# Antibody replacements against a molybdopterin synthase sulfur carrier subunit

The target was the molybdopterin synthase sulfur carrier subunit from Eubacteriales: MSGGGCMVTVKIFGVARLRAGTGTFRCDENEVKNIDGLLNRIPNTTRKEAKDLVVLVNGNPAGRHRSLKDGDEVALLAPAGGG

The starting antibody Fv, numbered sequentially along each chain, was: VH: QVQLVQSGAEVKKPGSSVKVSCKASGGSIIRYGISWVRQAPGQGLEWMGWIILIIDKTNYAQKFQGRVIITADESSNTAYMELNSLKSEDTAVYYCAKQDLFGTPYSDDDVPNYFDIWGQGTMVTVSS VL: DIVLTQTPLSLPVSLGDQASISCRSSQSVDEDDSDNSPHWYLQKPGQSPKLLIYKISNRESGVPDRFSGSGSGTDFTLKISRVEAEDLGVYFCSQVSDNGRFTFGAGTKLELK

Structure prediction before any mutation:
């Protein structure tokens, strides 16, 4: 059992939170290696919608290749509300 | 286009507190990471901490934890830095500086982990 | 937290000289995951710092092409091909850690001989 494995906490803000149906979820680091992989795991969210989100890792703007590790906190922000 | 305008210079006694303001114009502070950076006379730049208002999160340099409080108010479009228990070593120019969080997050060329606009600085003098 | 070591701390030049400023980081920057790439700022006398070079080698808008940045791993360099009077001031490198905390180098003062 890899239950002692690495966990990444994801919080979702703005209209993306409403779309996802949840404000938070967790990912196993062994299943999700980087932000690009994380964007495929957002509940009720298409890949196209996910690609528009601003991603912060530990408060740090992050690119798609940013590696994730145990204890990382990811924030997903919708671009300015509908412009 | 975006400007950060800081409050005026302050003279303080040791043991007191100072609160410096940083008002944004030409953009909404909720879209930014706002950092505070100080510079003692003749010295380099020292990052103190940031606030990211949209996620309600602060982060402080270890040296300042317990003494610095960074806040922001969306309605006035203003960030604040309060430094408590002032010592003569806290004499410095205090800058606010911003990151534009809503840049291009999927671009390897423009992940905005840098400060693109700085305030004019606020001199804080701590003397007995 | 990251430690950035700049050398030299003072760089006396004549106008027209080439200048080279080094920034060495305690944390290696991975080519495939470069979110922590360092940046360069210039602080002219009496002014706030201004962004000069972001993400190792990209010039900010309005920065002349005589400025170039390079480097990988832990070693980063800022070069000025021909120093002009407006280039005088203090140059700082900066980097963010994986925990979102920023660090500046101690600065390199570019000054006339």
């Amino acid at each position: 059992m890899s239950g002692g494995g690495c966990m990444v906490t994801v919080k979702i803000f703005g209209v993306a939170r409403l779309r996802a149906g949840t404000g938070t979820f967790r990912c196993d680091e062994n299943e999700v290696k980087n932000i690009d992989g994380l964007l495929n795991r957002i509940p009720n969210t298409t890949r196209k919608e996910a690609k528009d989100l601003v991603v912060l890792v530990n408060g740090n703007p992050a690119g798609r290749h940013r590696s994730l590790k145990d204890g990382d906190e990811v924030a997903l922000l919708a671009p300015a509300g509908g412009g | 286009q975006v400007q950060l305008v800081q409050s005026g210079a302050e003279v303080k006694k040791p043991g007191s507190s100072v609160k410096v303001s940083c008002k944004a114009s030409g953009g909404s502070i909720i879209r930014y990471g706002i950092s505070w950076v100080r510079q003692a006379p003749g010295q380099g730049l020292e990052w103190m901490g940031w606030i990211i208002l949209i996620i309600d999160k602060t982060n402080y340099a270890q040296k300042f934890q317990g003494r610095v409080i960074i806040t922001a108010d969306e309605s006035s479009n203003t960030a604040y830095m309060e430094l408590n228990s002032l010592k003569s070593e806290d004499t410095a120019v205090y800058y606010c500086a911003k990151q534009d969080l809503f840049g291009t997050p999927y671009s390897d060329d423009d992940v905005p982990n840098y400060f693109d606009i700085w305030g004019q600085g606020t001199m804080v003098t701590v003397s007995s | 937290d990251i430690v950035l070591t700049q050398t030299p701390l003072s760089l006396p030049v004549s106008l027209g000289d080439q200048a080279s400023i080094s920034c060495r980081s305690s944390q290696s920057v991975d080519e495939d995951d470069s979110d922590n790439s360092p940046h360069w700022y210039l602080q002219k006398p009496g002014q706030s710092p201004k962004l000069l070079i972001y993400k190792i080698s990209n010039r900010e808008s309005g920065v002349p092409d005589r400025f170039s940045g390079s480097g990988s791993g832990t070693d980063f360099t800022l070069k000025i091909s021909r120093v002009e009077a407006e280039d005088l001031g203090v140059y700082f490198c900066s980097q963010v850690s994986d925990n979102g905390r920023f660090t500046f180098g101690a600065g390199t003062k570019l000054e006339l001989k």

All structures, and all calls on whether binding rose, fell or held, were computed rather than measured.

## The heavy-chain loops

The first mutant combined heavy-chain Q99R and Y106Q. Gln99 had grazed target Pro61, while Tyr106 lay against target Leu39, Lys51 and Arg64. According to the model, the pair likely enhanced binding, and it became the reference. Gln106 made no lasting contact, but Arg99 hydrogen-bonded to target Asn60 and the Gly59 backbone, so arginine's reach probably helped.

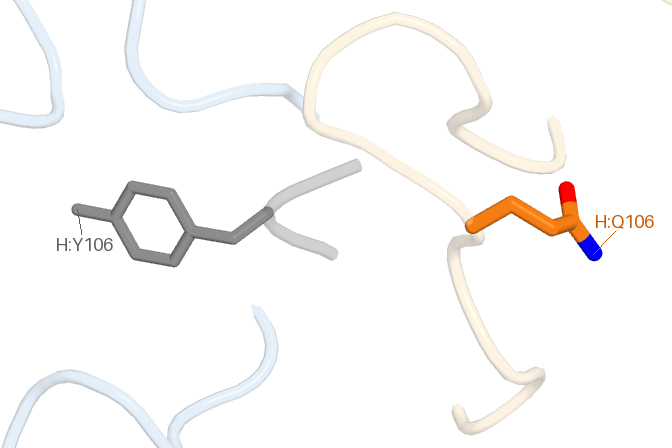
Heavy-chain Y106Q, with the old binder laid onto the new pose and no target residue near enough to draw (close-ups show old side chains in gray, new in orange and the target in blue). Only one of the repeated predictions is pictured each time, with dashes for its possible hydrogen bonds; the text follows the consensus of the predictions, so the two can differ.

Heavy-chain R31Q and W50S replaced an arginine brushing target Ala80 and a tryptophan resting on target Gly59. In silico, this looked like a major downgrade. Gln31 packed against Ala80, but Ser50 lost touch. Glycine leaves its backbone exposed, and serine was probably too small to cover it.

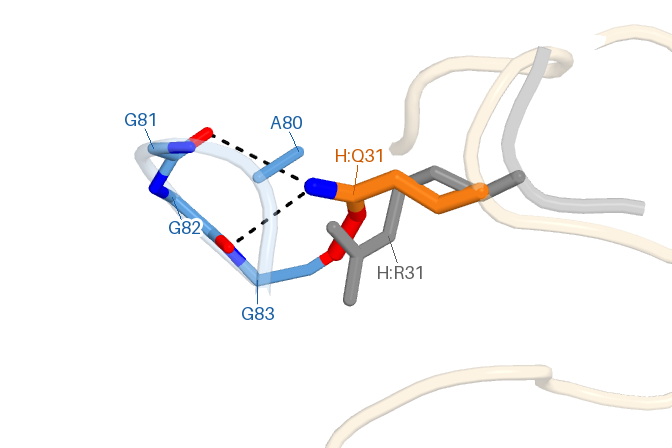
Heavy-chain R31Q beside target Ala80 and Gly81 to Gly83.

Heavy-chain R99Q and P112S came with light-chain E60D. Arg99 had bonded to target Gly59 and Asn60, Pro112 had leaned on target Pro61, and Glu60 had no steady partner. The mutant was predicted to bind far worse than the reference. The model could not place it confidently, leaving the cause unclear.

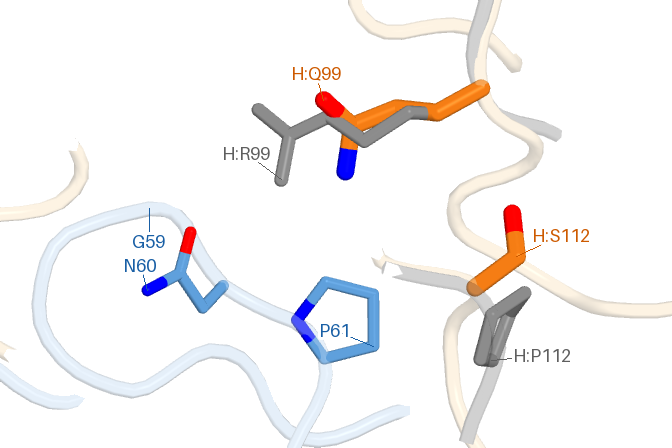
Heavy-chain R99Q and P112S laid onto the earlier pose, beside target Gly59, Asn60 and Pro61.

## Around target Asn60 and Pro61

Light-chain N36S and G100E changed an asparagine with no stable contact and a glycine skimming target Asn58 and Asn60. Modeling suggested a large loss of affinity. Glu100 gained a hydrogen bond to Asn60 and a salt bridge to target Arg66, but heavy-chain Arg99 lost its bond to target Gly59. The added side chain may have crowded the existing network.

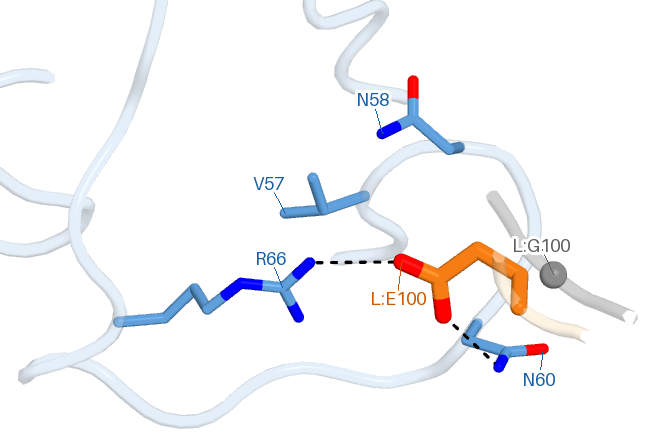
Light-chain G100E with target Val57, Asn58, Asn60 and Arg66.

Heavy-chain F102W, P112Y and N113W came next. Phe102 had packed against target Val54, Leu77 and Pro79, Pro112 against target Pro61, and Asn113 had bonded to the Pro61 backbone. The modeled complex bound much less tightly. Trp102 kept its packing and added a hydrogen bond to the target Ala78 backbone, but Tyr112 lost contact and Trp113 lacked the asparagine's bond, possibly the costlier changes.

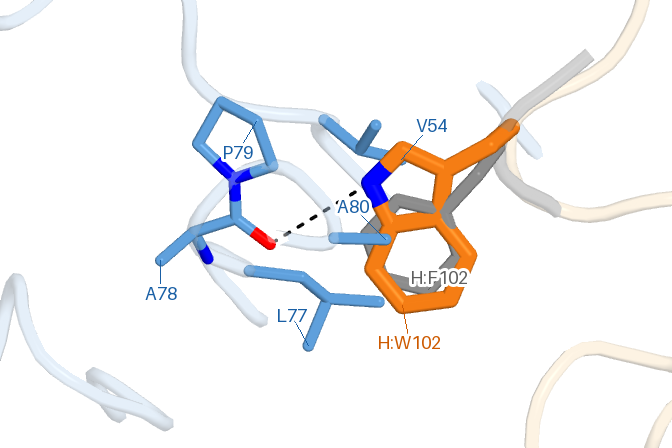
Heavy-chain F102W with target Val54 and Leu77 to Ala80.

## CDR-H3 and CDR-L1

Heavy-chain T104S and P105V altered residues with no persistent target contact. Introducing them left predicted affinity about unchanged. Val105 packed on target Val54 and Ser104 grazed Val54 and Pro61, apparently adding little.

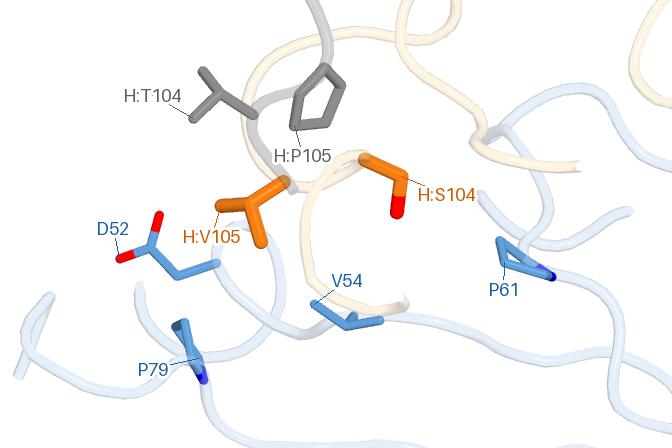
Heavy-chain T104S and P105V near target Asp52, Val54, Pro61 and Pro79, with the old binder laid onto the new pose.

Heavy-chain L101W, D108S and V111W replaced residues touching target Leu56, Arg64 and the Pro61–Ala62 pair, respectively. The model indicated sharply diminished binding. Both tryptophans touched more of the target, but Ser108 let go and light-chain Asp98 lost its salt bridge to target Lys69. Excess bulk or the missing charge could have been responsible.

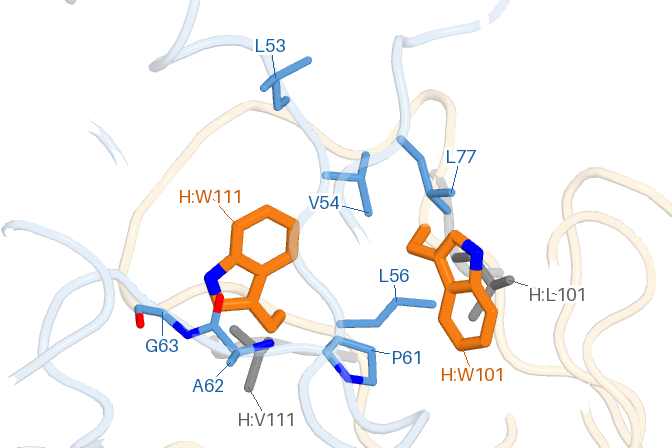
Heavy-chain L101W and V111W near target Val54, Leu56 and Pro61 to Gly63.

Light-chain D35S changed an aspartate that touched target Ala62 and hydrogen-bonded to the Gly63 backbone. Computationally, it looked like a wash. Serine kept that bond, suggesting the charge was dispensable.

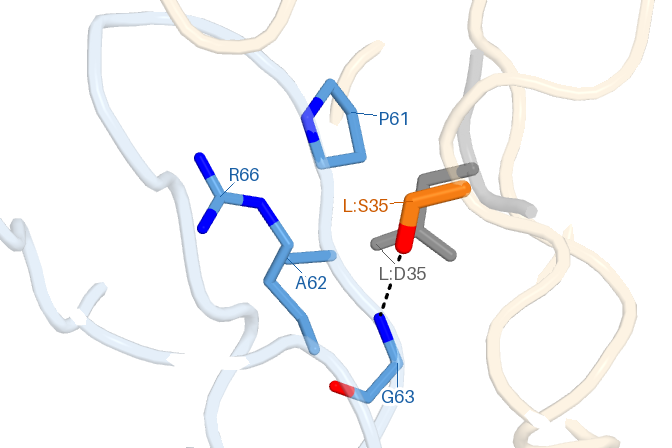
Light-chain D35S with target Pro61 to Gly63 and Arg66.

Heavy-chain Q106Y, S107D and P112R restored the tyrosine and added opposite charges. Of the old residues, only Pro112 had steady contact, with target Pro61. This mutant was predicted to bind better and became the reference. Arg112 merely brushed Pro61 and the others had no lasting partner, so the contacts did not explain the gain.

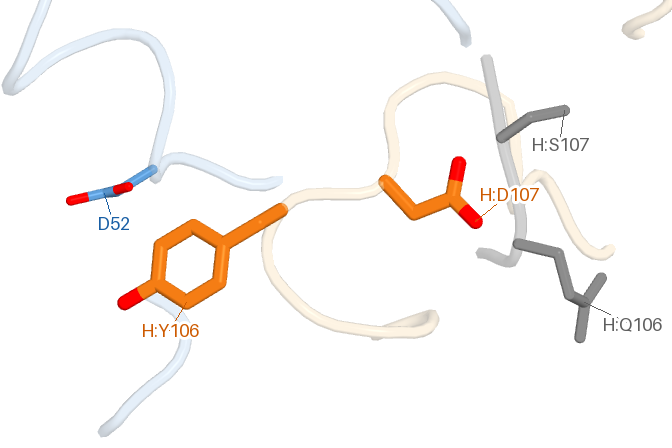
Heavy-chain Q106Y and S107D near target Asp52, with the old binder laid onto the new pose.

## Facing target Leu56 to Pro61

Heavy-chain R99L and L101I replaced the arginine bonded to target Gly59 and Asn60 and the leucine on target Pro61. Modeled affinity fell steeply. Ile101 packed on target Leu56 instead, Leu99 lost contact, and heavy-chain Asn113 lost its bond to Pro61. A side chain unable to hydrogen-bond probably suited position 99 poorly.

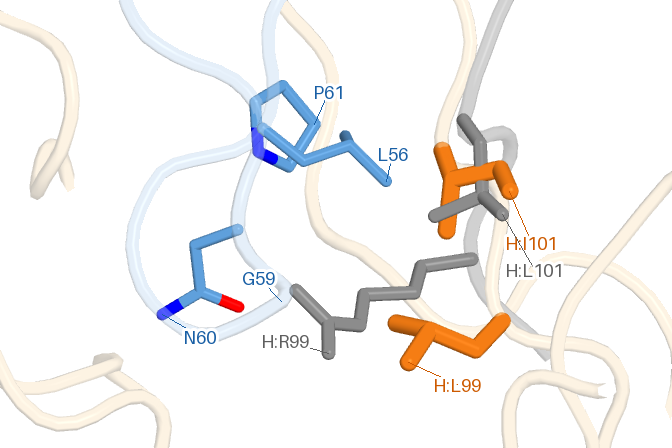
Heavy-chain R99L and L101I with target Leu56 and Gly59 to Pro61.

Heavy-chain L101F and F102A were joined by light-chain G100L. Leu101 had touched target Pro61, Phe102 had covered target Val54, Leu77 and Pro79, and Gly100 had skimmed target Asn58 and Asn60. The predicted complex was far weaker. The pose shifted, and although Phe101 and Leu100 found packing, Ala102 only grazed Val54. Uncovering that hydrophobic patch plausibly contributed.

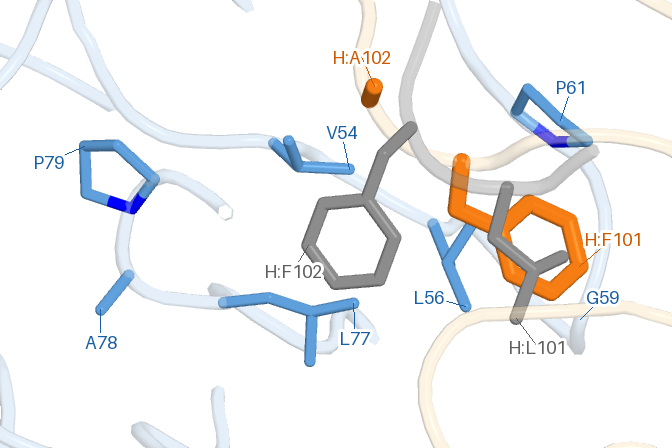
Heavy-chain L101F and F102A near target Val54, Leu56, Pro61, Leu77 and Pro79.

Heavy-chain D108S and light-chain G100R altered slight contacts, the first with target Gly63 and Arg64, the second with target Asn58 and Asn60. Together they greatly decreased predicted affinity. No reliable pose emerged, though crowding at position 100 was again a possibility.

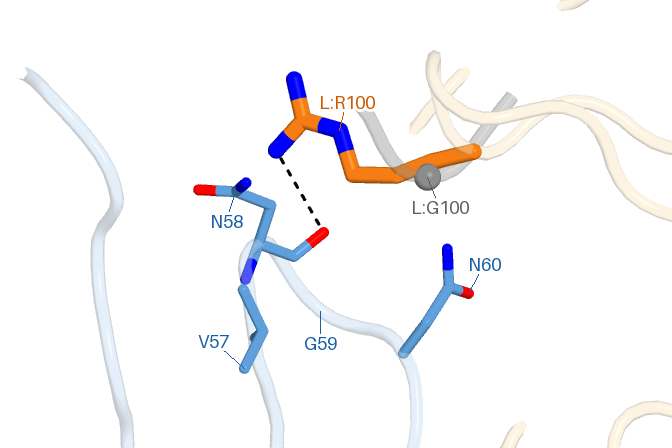
Light-chain G100R beside target Val57 to Asn60.

Heavy-chain R99F and light-chain N36S replaced the arginine bonded to target Gly59 and Asn60 and an asparagine grazing Asn60. By the model's account, binding likely dropped a great deal. The pose was again uncertain, but phenylalanine could not have supplied arginine's hydrogen bonds.

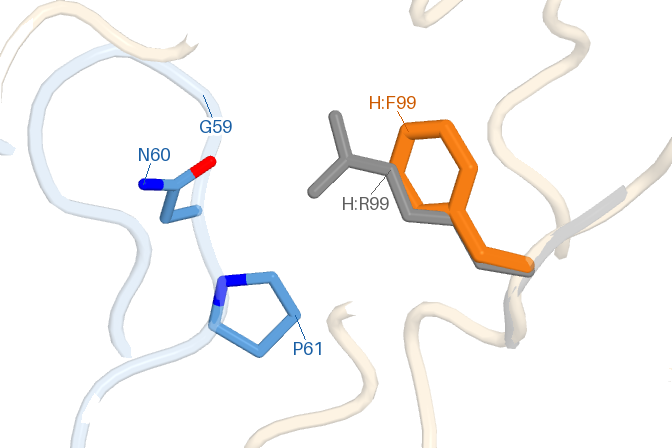
Heavy-chain R99F laid onto the earlier pose, beside target Gly59 to Pro61.

## Along target Pro61 to Arg66

Heavy-chain R99Q and V111P came with light-chain D35S. Arg99 had bonded to target Gly59 and Asn60, Val111 had covered target Pro61 and Ala62, and Asp35 had met target Ala62 and Gly63. In silico, this looked like an even trade. Gln99 lost the bonds, while Pro111 kept the packing and Ser35 the Gly63 bond. Arginine thus seemed dispensable here, perhaps offset by new packing of heavy-chain Thr104 on target Asp52 and Leu53.

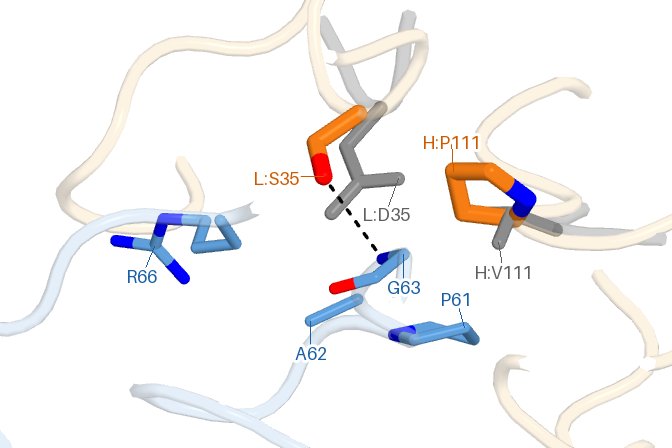
Heavy-chain V111P and light-chain D35S with target Pro61 to Gly63 and Arg66.

Heavy-chain V111I slightly enlarged the side chain on target Pro61 and Ala62. The mutant was predicted to bind better and became the reference. Ile111 also reached target Gly63, while heavy-chain Pro105 settled against Gly63 and Arg64, forming a backbone hydrogen bond with the latter. One extra carbon seemingly improved the fit.

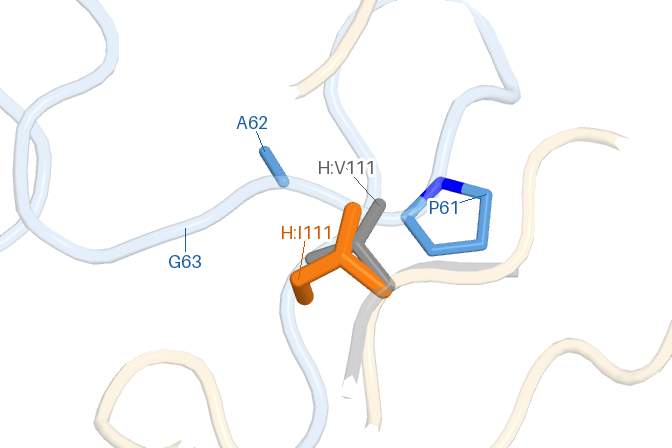
Heavy-chain V111I with target Pro61, Ala62 and Gly63.

Light-chain D35S was tried on this reference, where Asp35 still met target Ala62 and Gly63. Modeling suggested that affinity was retained. This time serine only skimmed the target, implying that even the Gly63 bond mattered little.

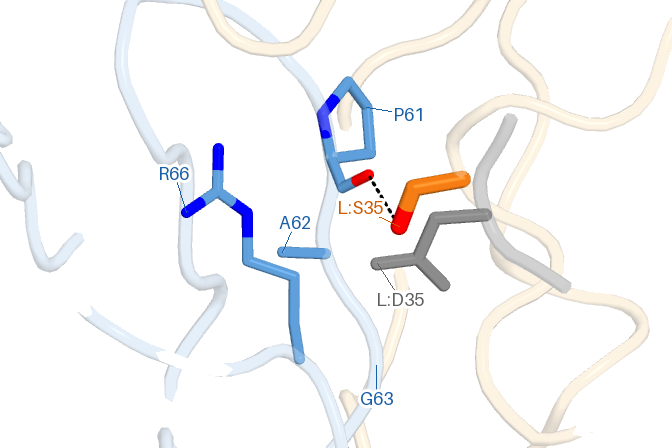
Light-chain D35S near target Pro61, Ala62, Gly63 and Arg66.

Heavy-chain R31Q accompanied light-chain D35G and D98E. Arg31 had brushed target Ala80, Asp35 had met target Ala62 and Gly63, and Asp98 had a backbone bond to target Asn58 and a salt bridge to target Arg66. The modeled complex bound about as tightly as the reference. Gln31 and Gly35 made only glancing contact, while Glu98 kept the Asn58 bond and paired with target Lys69, perhaps an equivalent partner. Tolerance of R31Q here cast further suspicion on the earlier heavy-chain W50S.

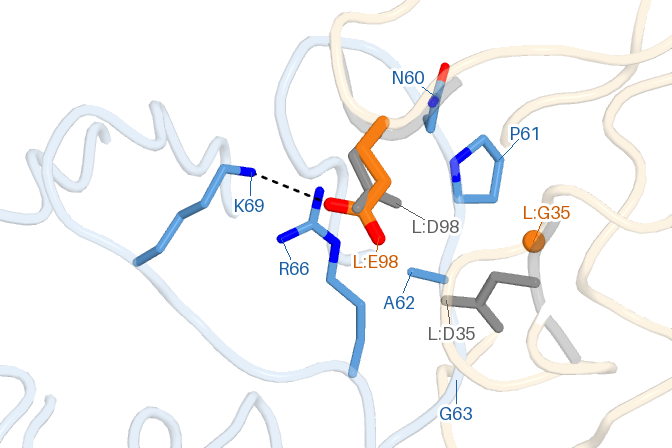
Light-chain D35G and D98E near target Asn60 to Gly63, Arg66 and Lys69.

## The whole interface

The best design carried heavy-chain Q99R, S107D, V111I and P112R: VH: QVQLVQSGAEVKKPGSSVKVSCKASGGSIIRYGISWVRQAPGQGLEWMGWIILIIDKTNYAQKFQGRVIITADESSNTAYMELNSLKSEDTAVYYCAKRDLFGTPYDDDDIRNYFDIWGQGTMVTVSS VL: DIVLTQTPLSLPVSLGDQASISCRSSQSVDEDDSDNSPHWYLQKPGQSPKLLIYKISNRESGVPDRFSGSGSGTDFTLKISRVEAEDLGVYFCSQVSDNGRFTFGAGTKLELK

It was predicted to bind far better than the start, with a confidently modeled interface. In that model, heavy-chain Tyr106 lay against target Asp36, Leu39, Lys51 and Arg64.

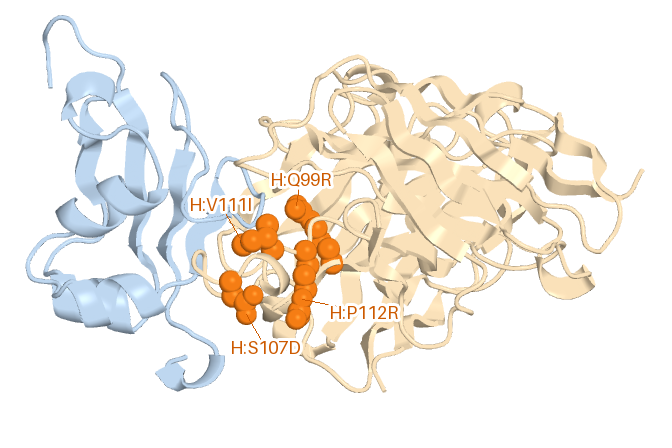
The final complex, with the target pale blue, the binder pale orange and side chains that differ from the start as orange spheres.

The predictions favored a close fit around the target's Asn58–Arg64 loop. On the heavy chain, that meant tryptophan at 50 over target Gly59, hydrogen-bonding arginine at 99 (though glutamine passed in one combination), asparagine at 113 for the target Pro61 backbone, and isoleucine at 111, the only gain isolated to one replacement. Heavy-chain Leu101 and Phe102 covered neighboring hydrophobic surface, while heavy-chain Asp108 and light-chain Asp98 complemented target Arg64 and Arg66. Light-chain position 35 was forgiving.

The predictions argued against hydrophobic residues at heavy-chain 99, shrinking heavy-chain 50 or 102, piling large aromatics into CDR-H3, and enlarging light-chain Gly100. Each warning came from combined replacements, so none was pinned on a single residue.